# Mutations in a nanobody designed against a squalene cyclase domain protein

The starting design is a nanobody (VHH) that sits, through all three CDRs, against a largely helical surface of a squalene cyclase C-terminal domain-containing protein from Poaceae. All structures and effects on binding described here are computed, not measured.

Target sequence: MTARIRKSVLNPSETFLNIVVDHPSVECTSSALQTLAMFRELYPGYRDEEIEKCIKGGSKFIENKQRKDGAWFGSWGVCFTNGTLFAVKGLVSAGRTYENSSSIRKACSFLLSKQLSTGGWGETYPSSANAVYAGTGRPHAVNTAWAMLSLIYAGQVERDPEPLYRAAKELINMQLESGEFPQQEHVGSFNCSFYFNYGNYRNLFPIWALGEFRSRLLAEKKRNNGHD

Starting design: QVQLQESGGGLEQAGDSLRLSCAASGLKFRYYNVGWFRQAPGKEREFVAYIGTPDDTTYYTNSVKGRFTISRDNAKNTVYLQMNSLKPEDTAVYYCARLRVYYYYLHAEYYAYWGQGTQVTVSS

Backbone model:
């Protein structure tokens, strides 16, 4: 029996629990897909039909939540860039590719259409508040990393790495002498009620995106030169 | 324990046809993405063909497109590579493997459960 959460705007713990429990999200479904896909790799043959049914259902849920512009709304981060990362990673873990999925193709088109001339992305919190993409025109390291990761999982390195080179250059140019990335506008969102920064996001995601790009680029170069 | 086993290789003349089989134990191919690779002497493994879930979408490297066909028989738990119009350049050891989650199908390093391979030799 799912407990109904009291409406109490005066209790932050109850407000947090209410948002998490009562508002199913693309992020949660994507995390479940990723977990089930990895579990199936570790334990092949274990409850295959049940896992497949869950993967199909979760994939359909994510696909049904895609907006006409190709994005997904992010409930836990700002906003369409974040939601699109989770949706793409979940769908890719379930077997979707750029070539077999209109959802993935639309997602790539959306992200590329929002890339700044400087190479980065700069989505801002009004996207969450108004449910319409809003950008500052200035690059944000976390948004840029999220867009890069989405495109990388969708096979952008192998199709045309040029947008990713531009994004990587912008991330590297943002990196401080200390090796950290700057504190910028808040990219955390709590059901459009609060905006904040998650502790290490400014360093975690840029390093992750650059590392993943390098890894995929090296693999692609090895394939193209695969005679050595 | 997962094991993949290639079979069906042999010596053929240019223009001939040959069908390779990849049989699996410990997993059901219907739930996984499978690729064929080949390795000529002194070369790295190169991508040949791919068949993926959910819709049995197939992809081929340009040099075999139109000549090779990958297919899946879920009842026999087997993936096939039908190779028509063979050329001497097709001479290689052919391998099947399963694609890992999150990875792009073109790169051999992203595959697991490699079989031992089957030799295909095409003479002029």
């Amino acid at each position: 029996m799912t407990a109904r959460i009291r409406k109490s705007v005066l209790n932050p713990s109850e407000t947090f629990l209410n948002i998490v429990v009562d508002h199913p999200s693309v992020e949660c479904t994507s995390s479940a897909l990723q977990t089930l896909a990895m579990f199936r790799e570790l334990y092949p043959g274990y409850r295959d039909e049940e896992i497949e049914k869950c993967i199909k259902g979760g994939s359909k849920f994510i696909e049904n939540k895609q907006r006409k512009d190709g994005a997904w709304f992010g409930s836990w981060g700002v906003c369409f860039t974040n939601g699109t990362l989770f949706a793409v990673k979940g769908l890719v873990s379930a077997g979707r590719t750029y070539e077999n999925s209109s959802s993935i193709r639309k997602a790539c088109s959306f992200l590329l259409s929002k890339q700044l001339s400087t190479g980065g992305w700069g989505e801002t919190y009004p996207s969450s508040a108004n449910a319409v993409y809003a950008g500052t025109g200035r690059p944000h390291a976390v948004n840029t990393a999220w867009a890069m990761l989405s495109l990388i999982y969708a096979g952008q390195v192998e199709r045309d790495p040029e947008p990713l080179y531009r994004a990587a250059k912008e991330l590297i140019n943002m990196q401080l002498e200390s090796g950290e990335f700057p504190q910028q506008e808040h990219v955390g969102s709590f059901n459009c009620s609060f905006y904040f920064n998650y502790g290490n996001y400014r360093n975690l995601f840029p390093i992750w995106a650059l590392g993943e790009f390098r890894s995929r680029l090296l693999a692609e170069k090895k394939r193209n030169n695969g005679h050595d | 324990q997962v094991q993949l086993q290639e079979s069906g290789g042999g010596l053929e003349q240019a223009g001939d046809s040959l069908r390779l089989s990849c049989a699996a134990s410990g997993l059901k191919f219907r739930y996984y993405n499978v690729g064929w690779f080949r390795q000529a002497p002194g070369k790295e493994r190169e991508f040949v063909a791919y068949i993926g879930t959910p819709d049995d979408t197939t992809y081929y490297t340009n040099s075999v497109k139109g000549r090779f066909t990958i297919s899946r028989d879920n009842a026999k738990n087997t993936v096939y590579l039908q190779m028509n119009s063979l050329k001497p350049e097709d001479t290689a050891v052919y391998y099947c493997a399963r694609l890992r989650v999150y990875y792009y199908y073109l790169h051999a390093e992203y595959y697991a459960y490699w079989g031992q391979g089957t030799q295909v030799t095409v003479s002029s």

Numbering is sequential along each chain and follows no antibody scheme. In CDR1, Y31 and Y32 lie against target R40, and Y31 also reaches the acidic D48 and E52. In CDR2, Y59 hydrogen-bonds to target T97. CDR3 covers the most ground, from target Q34 and E41 across S93 and E158 to the helix bearing R216 and R223.

## 1. H to K at position 107

Against the running best, here the starting design, the variant with K at position 107 is predicted to bind far more weakly. In CDR3, H107 rests against target E158, A219, E220 and R223 and hydrogen-bonds to E220. The variant cannot be placed reliably, but a flexible lysine may be unable to reproduce the ring's fit.

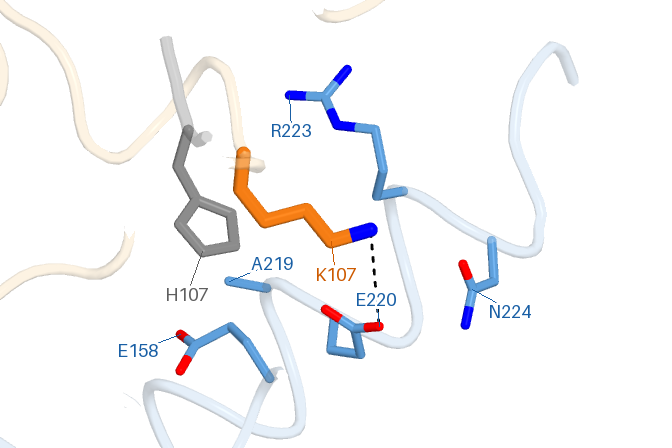
H to K at position 107 near target E158, A219, E220 and R223, with the old side chain gray, the new one orange and target residues blue. These views use one predicted model apiece and draw its polar contacts as dashes; the text follows the consensus of the predictions, so the two can differ.

## 2. Y to H at position 105

The predicted affinity conferred by H at position 105 trails that of the running best by a wide margin. Y105, in CDR3, touches only target E99, and the variant finds no dependable binding position. So modest a contact hardly explains the loss; the tyrosine may help shape the loop.

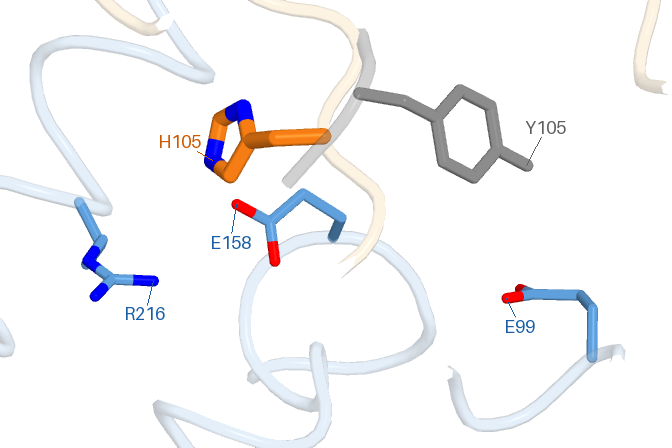
Y to H at position 105, laid onto the earlier design's pose, with target E99, E158 and R216.

## 3. Y to R at position 31

In silico, Y to R at position 31 should sharply lower affinity. The CDR1 tyrosine lies against target R40, D48 and E52, and its backbone hydrogen-bonds to R40. Arginine might seem suited to the acids, yet the variant's placement is uncertain. Losing the ring and bringing a positive charge near R40 are plausible causes.

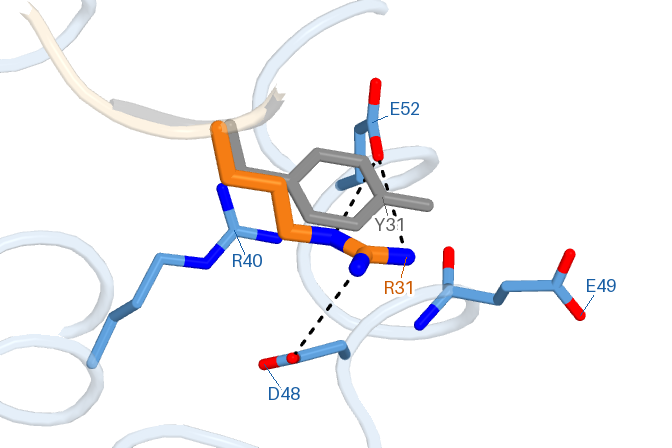
Y to R at position 31, with target R40, D48, E49 and E52.

## 4. Y to F at position 31

When Y to F at position 31 is introduced into the running best, predicted binding improves. F31 keeps the tyrosine's contacts and adds target E49. Elsewhere, binder R30 gains a salt bridge with E49 and binder P54 meets target R96. Removing the hydroxyl may let the ring settle better along these side chains. The mutation is carried forward.

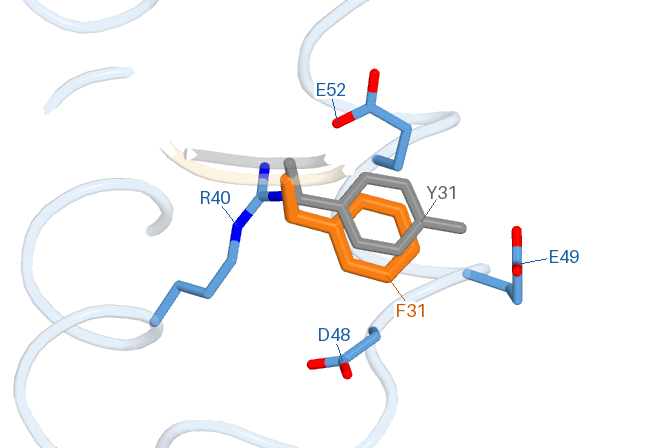
Y to F at position 31, with target R40, D48, E49 and E52.

## 5. Y to F at position 102

Y to F at position 102 is a predicted gain for binding. This CDR3 ring gives up a hydrogen bond to the backbone of target Q34, but stays against Q34, M38, K89 and S93 and keeps its own backbone bond to R216. Binder E109 gains a salt bridge with target K222, while binder L106 and Y110 lose contact with E158 and R216, respectively. The site around M38 may prefer a less polar ring. This variant becomes the running best.

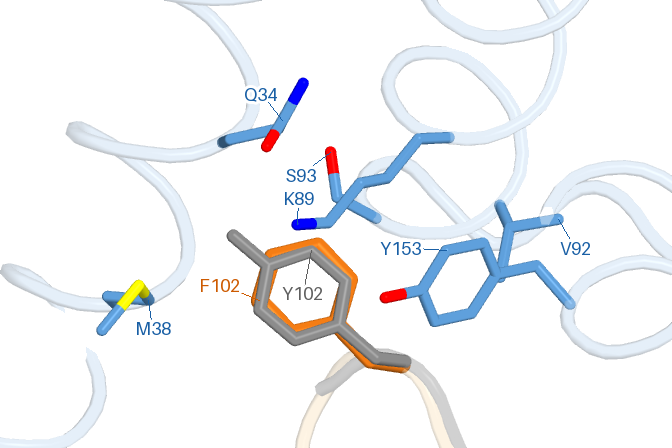
Y to F at position 102, with target Q34, M38, K89, V92, S93 and Y153.

## 6. Y to R at position 59

The variant with R at position 59 is expected to bind much more weakly than the running best. In CDR2, Y59 hydrogen-bonds to target T97 and lies against E99. Arginine still touches E99 and bonds to its backbone, but loses T97, suggesting that the tyrosine's particular geometry matters.

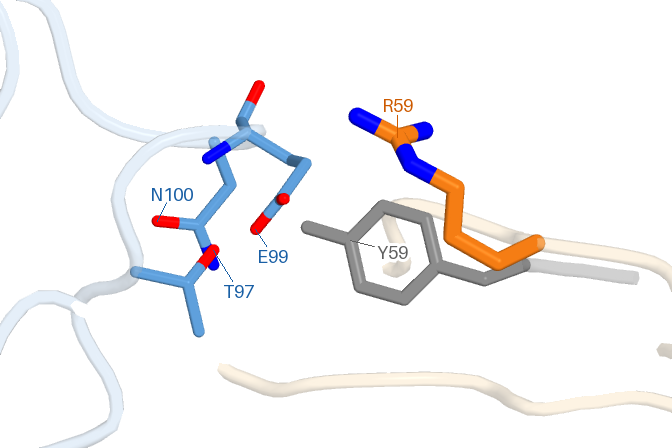
Y to R at position 59, with target T97, E99 and N100.

## 7. L to F at position 106

The computed affinity conferred by F at position 106 falls short of that of the running best. L106, in CDR3, leans on target R223, and phenylalanine touches both R223 and E158. The added contact does not explain the decline, though the ring may be too bulky here.

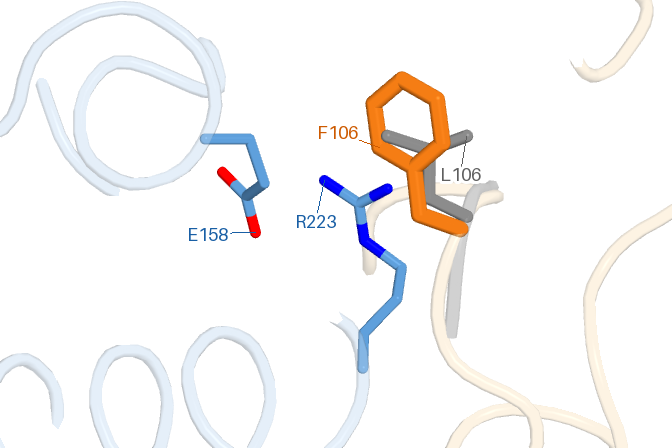
L to F at position 106, with target E158 and R223.

## 8. F to E at position 31

In silico, F to E at position 31 should greatly reduce affinity. F31 lies against target R40, D48, E49 and E52, whereas the glutamate variant has no reliable pose. Repulsion from the acids is likely, but arginine also fared badly, so the site appears to favor an uncharged ring over either charge.

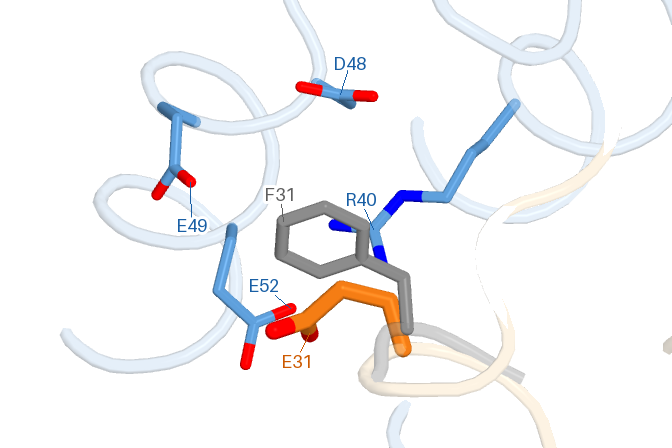
F to E at position 31, laid onto the earlier design's pose, with target R40, D48, E49 and E52.

## 9. Y to K at position 59

When Y to K at position 59 enters the running best, modelled binding is severely weakened. Lysine keeps contact with target E99 but, like arginine, loses the hydrogen bond to T97. Binder Y104 comes to rest against E99, while F31 loses its packing on target R40 and the E109 bridge to target K222 breaks. A positive charge seems a poor substitute for the tyrosine's ring and hydroxyl.

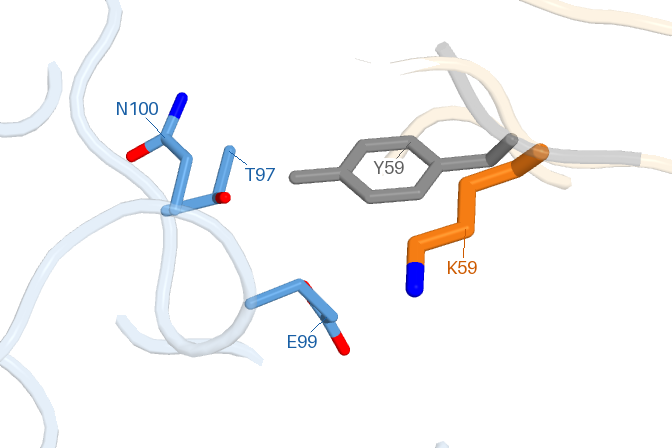
Y to K at position 59, with target T97, E99 and N100.

## 10. R to K at position 100

R to K at position 100 is a predicted loss for binding. Either side chain at this CDR3 position only grazes target E41. Binder L106 regains target E158, and binder E109 loses its bridge to K222. These shifts leave the cause unclear.

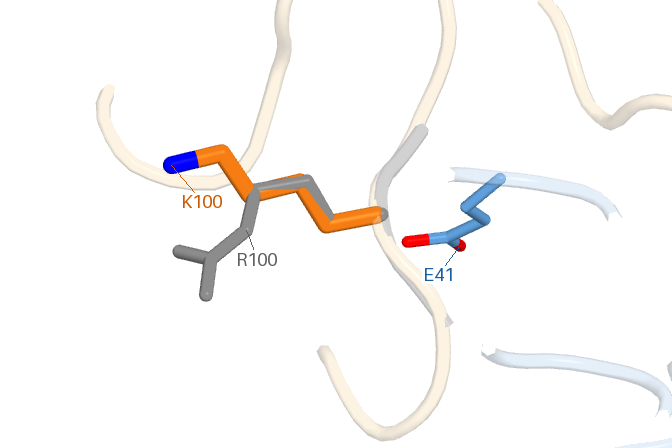
R to K at position 100, with target E41.

## 11. P to V at position 54

Compared with the running best, the variant with V at position 54 is predicted to bind tighter. P54, in CDR2, only brushes target A94, G95, R96 and N100, whereas valine settles against G95 and R96. Its branched side chain, or a backbone freed from proline's ring, may fit this target loop better. The mutation is carried forward, although the bridge from binder E109 to target K222 is lost.

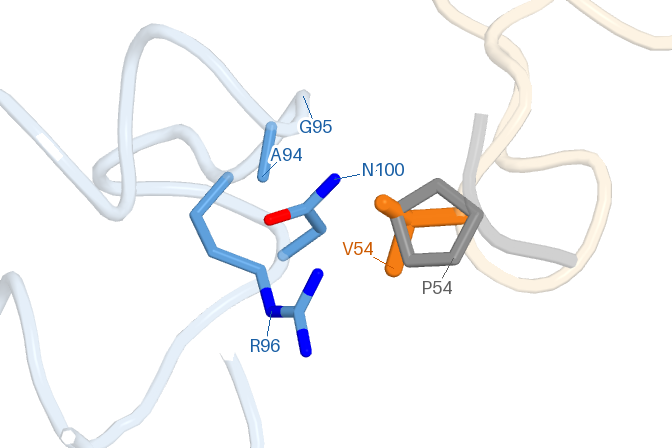
P to V at position 54, with target A94, G95, R96 and N100.

## 12. T to N at position 53

The expected affinity conferred by N at position 53 roughly equals that of the running best. T53, in CDR2, skims target A94, and asparagine just as lightly skims R40, A94 and G95, while binder V2 loses contact with target P44. Neither residue engages firmly, which may explain the tolerance. T53 stays.

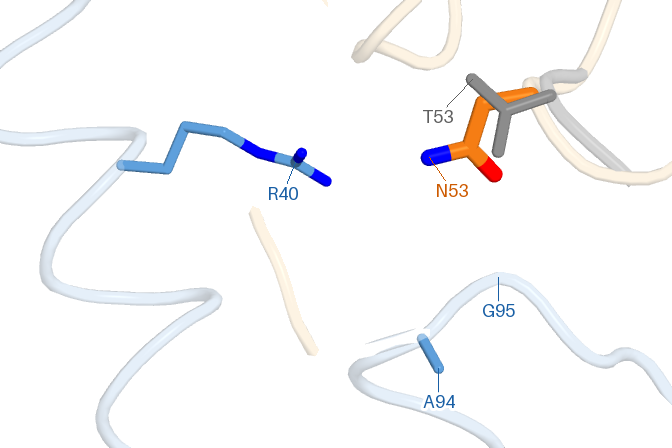
T to N at position 53, with target R40, A94 and G95.

## 13. Y to R at position 105

In silico, Y to R at position 105 should lower affinity substantially. Y105 now scarcely meets target E99, while arginine forms a salt bridge with it. Binder K28, V54 and H107 gain packing against target D48, N100 and E220, respectively, but binder Y59 loses both T97 and E99. Given the histidine result too, Y105 may support the arrangement of the surrounding loops.

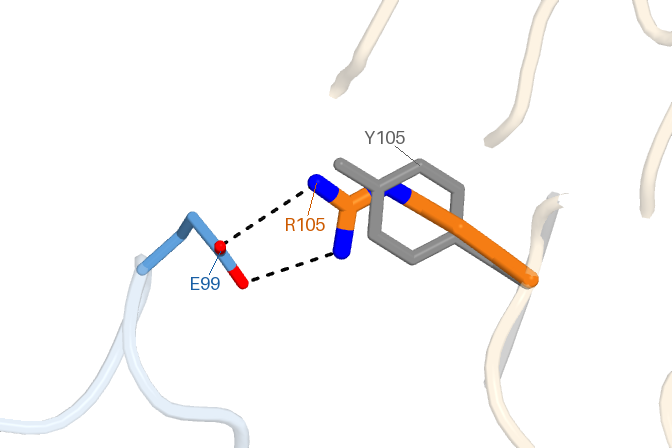
Y to R at position 105, with target E99.

## 14. L to V at position 106

With L to V at position 106 introduced, predicted binding is essentially unchanged. Valine keeps leucine's contact with target R223. Neighboring H107 trades its hydrogen bond to target E220 for bonds to E158 and the A219 backbone, and packs against E220. The position seems to accept a smaller aliphatic residue more readily than a ring. L106 is retained.

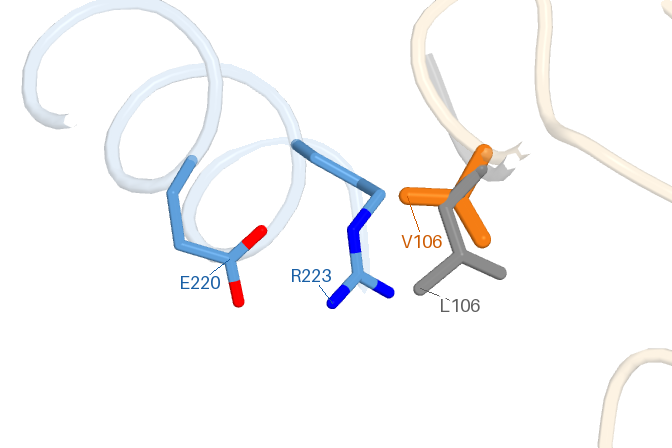
L to V at position 106, with target E220 and R223.

## 15. R to I at position 30

R to I at position 30 is a computed loss for binding. In CDR1, R30 forms a salt bridge with target E49, whereas isoleucine makes no lasting contact. The bridge between binder K28 and target D48 also disappears, so the cost probably reflects lost charge pairing across this acidic patch.

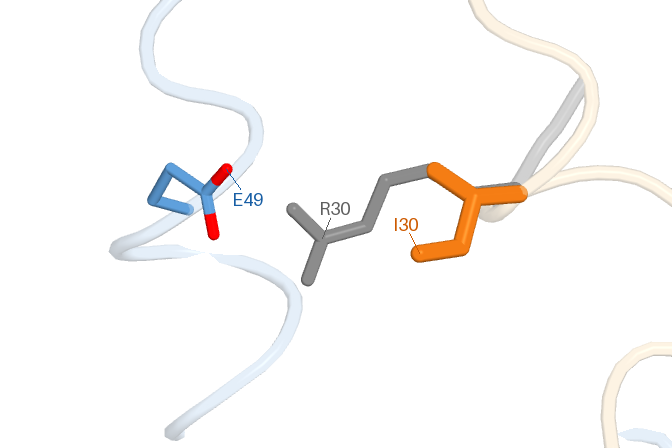
R to I at position 30, with target E49.

## 16. K to A at position 28

The variant with A at position 28 is predicted to bind far more weakly than the running best. K28, in CDR1, forms a salt bridge with target D48, which the short, uncharged alanine hardly reaches. Binder L106, H107 and Y110 gain contacts with target E158, the E220 backbone and R216, respectively, but these apparently cannot replace the ion pair.

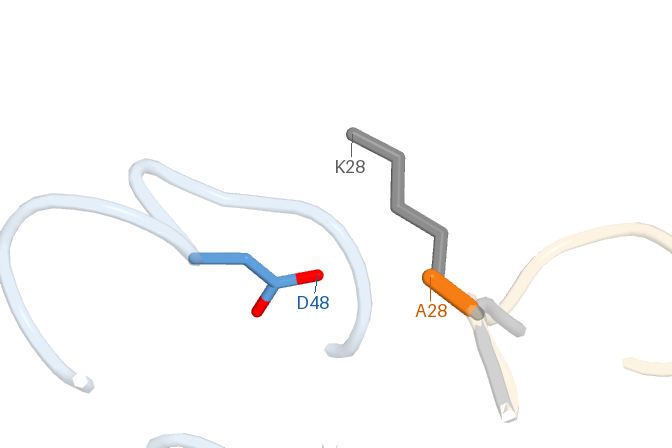
K to A at position 28, with target D48.

## The overall best design

The best design combines Y to F at position 31, Y to F at position 102 and P to V at position 54. It is predicted to bind far better than the starting design, with a confidently modelled interface.

Final sequence: QVQLQESGGGLEQAGDSLRLSCAASGLKFRFYNVGWFRQAPGKEREFVAYIGTVDDTTYYTNSVKGRFTISRDNAKNTVYLQMNSLKPEDTAVYYCARLRVFYYYLHAEYYAYWGQGTQVTVSS

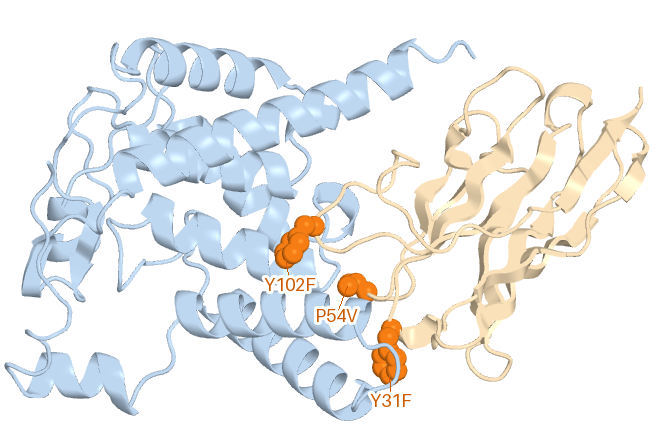
The whole final complex, with the target pale blue, the binder pale orange and the side chains that differ from the start as orange spheres.

## What the predictions favor

In CDR1, the predictions favor positive residues at 28 and 30 to pair with target D48 and E49, and phenylalanine at 31 against R40 and the nearby acids. In CDR2, they favor valine at 54 against target G95 and R96, and tyrosine at 59 to bond with T97. In CDR3, they favor phenylalanine at 102 beside target M38, leucine or valine at 106 against R223, and histidine at 107 by E220. Y105 and R100 are best kept despite their faint contacts. Binder Y32, R98, V101 and Y104 also carry the modelled interface, but were not varied.

The mutations to avoid are those that remove the CDR1 salt bridges, put a bulky ring at 106, or exchange a ring for a charged side chain at 31, 59, 105 or 107. A nearby acid on this target is not reason enough to add lysine or arginine.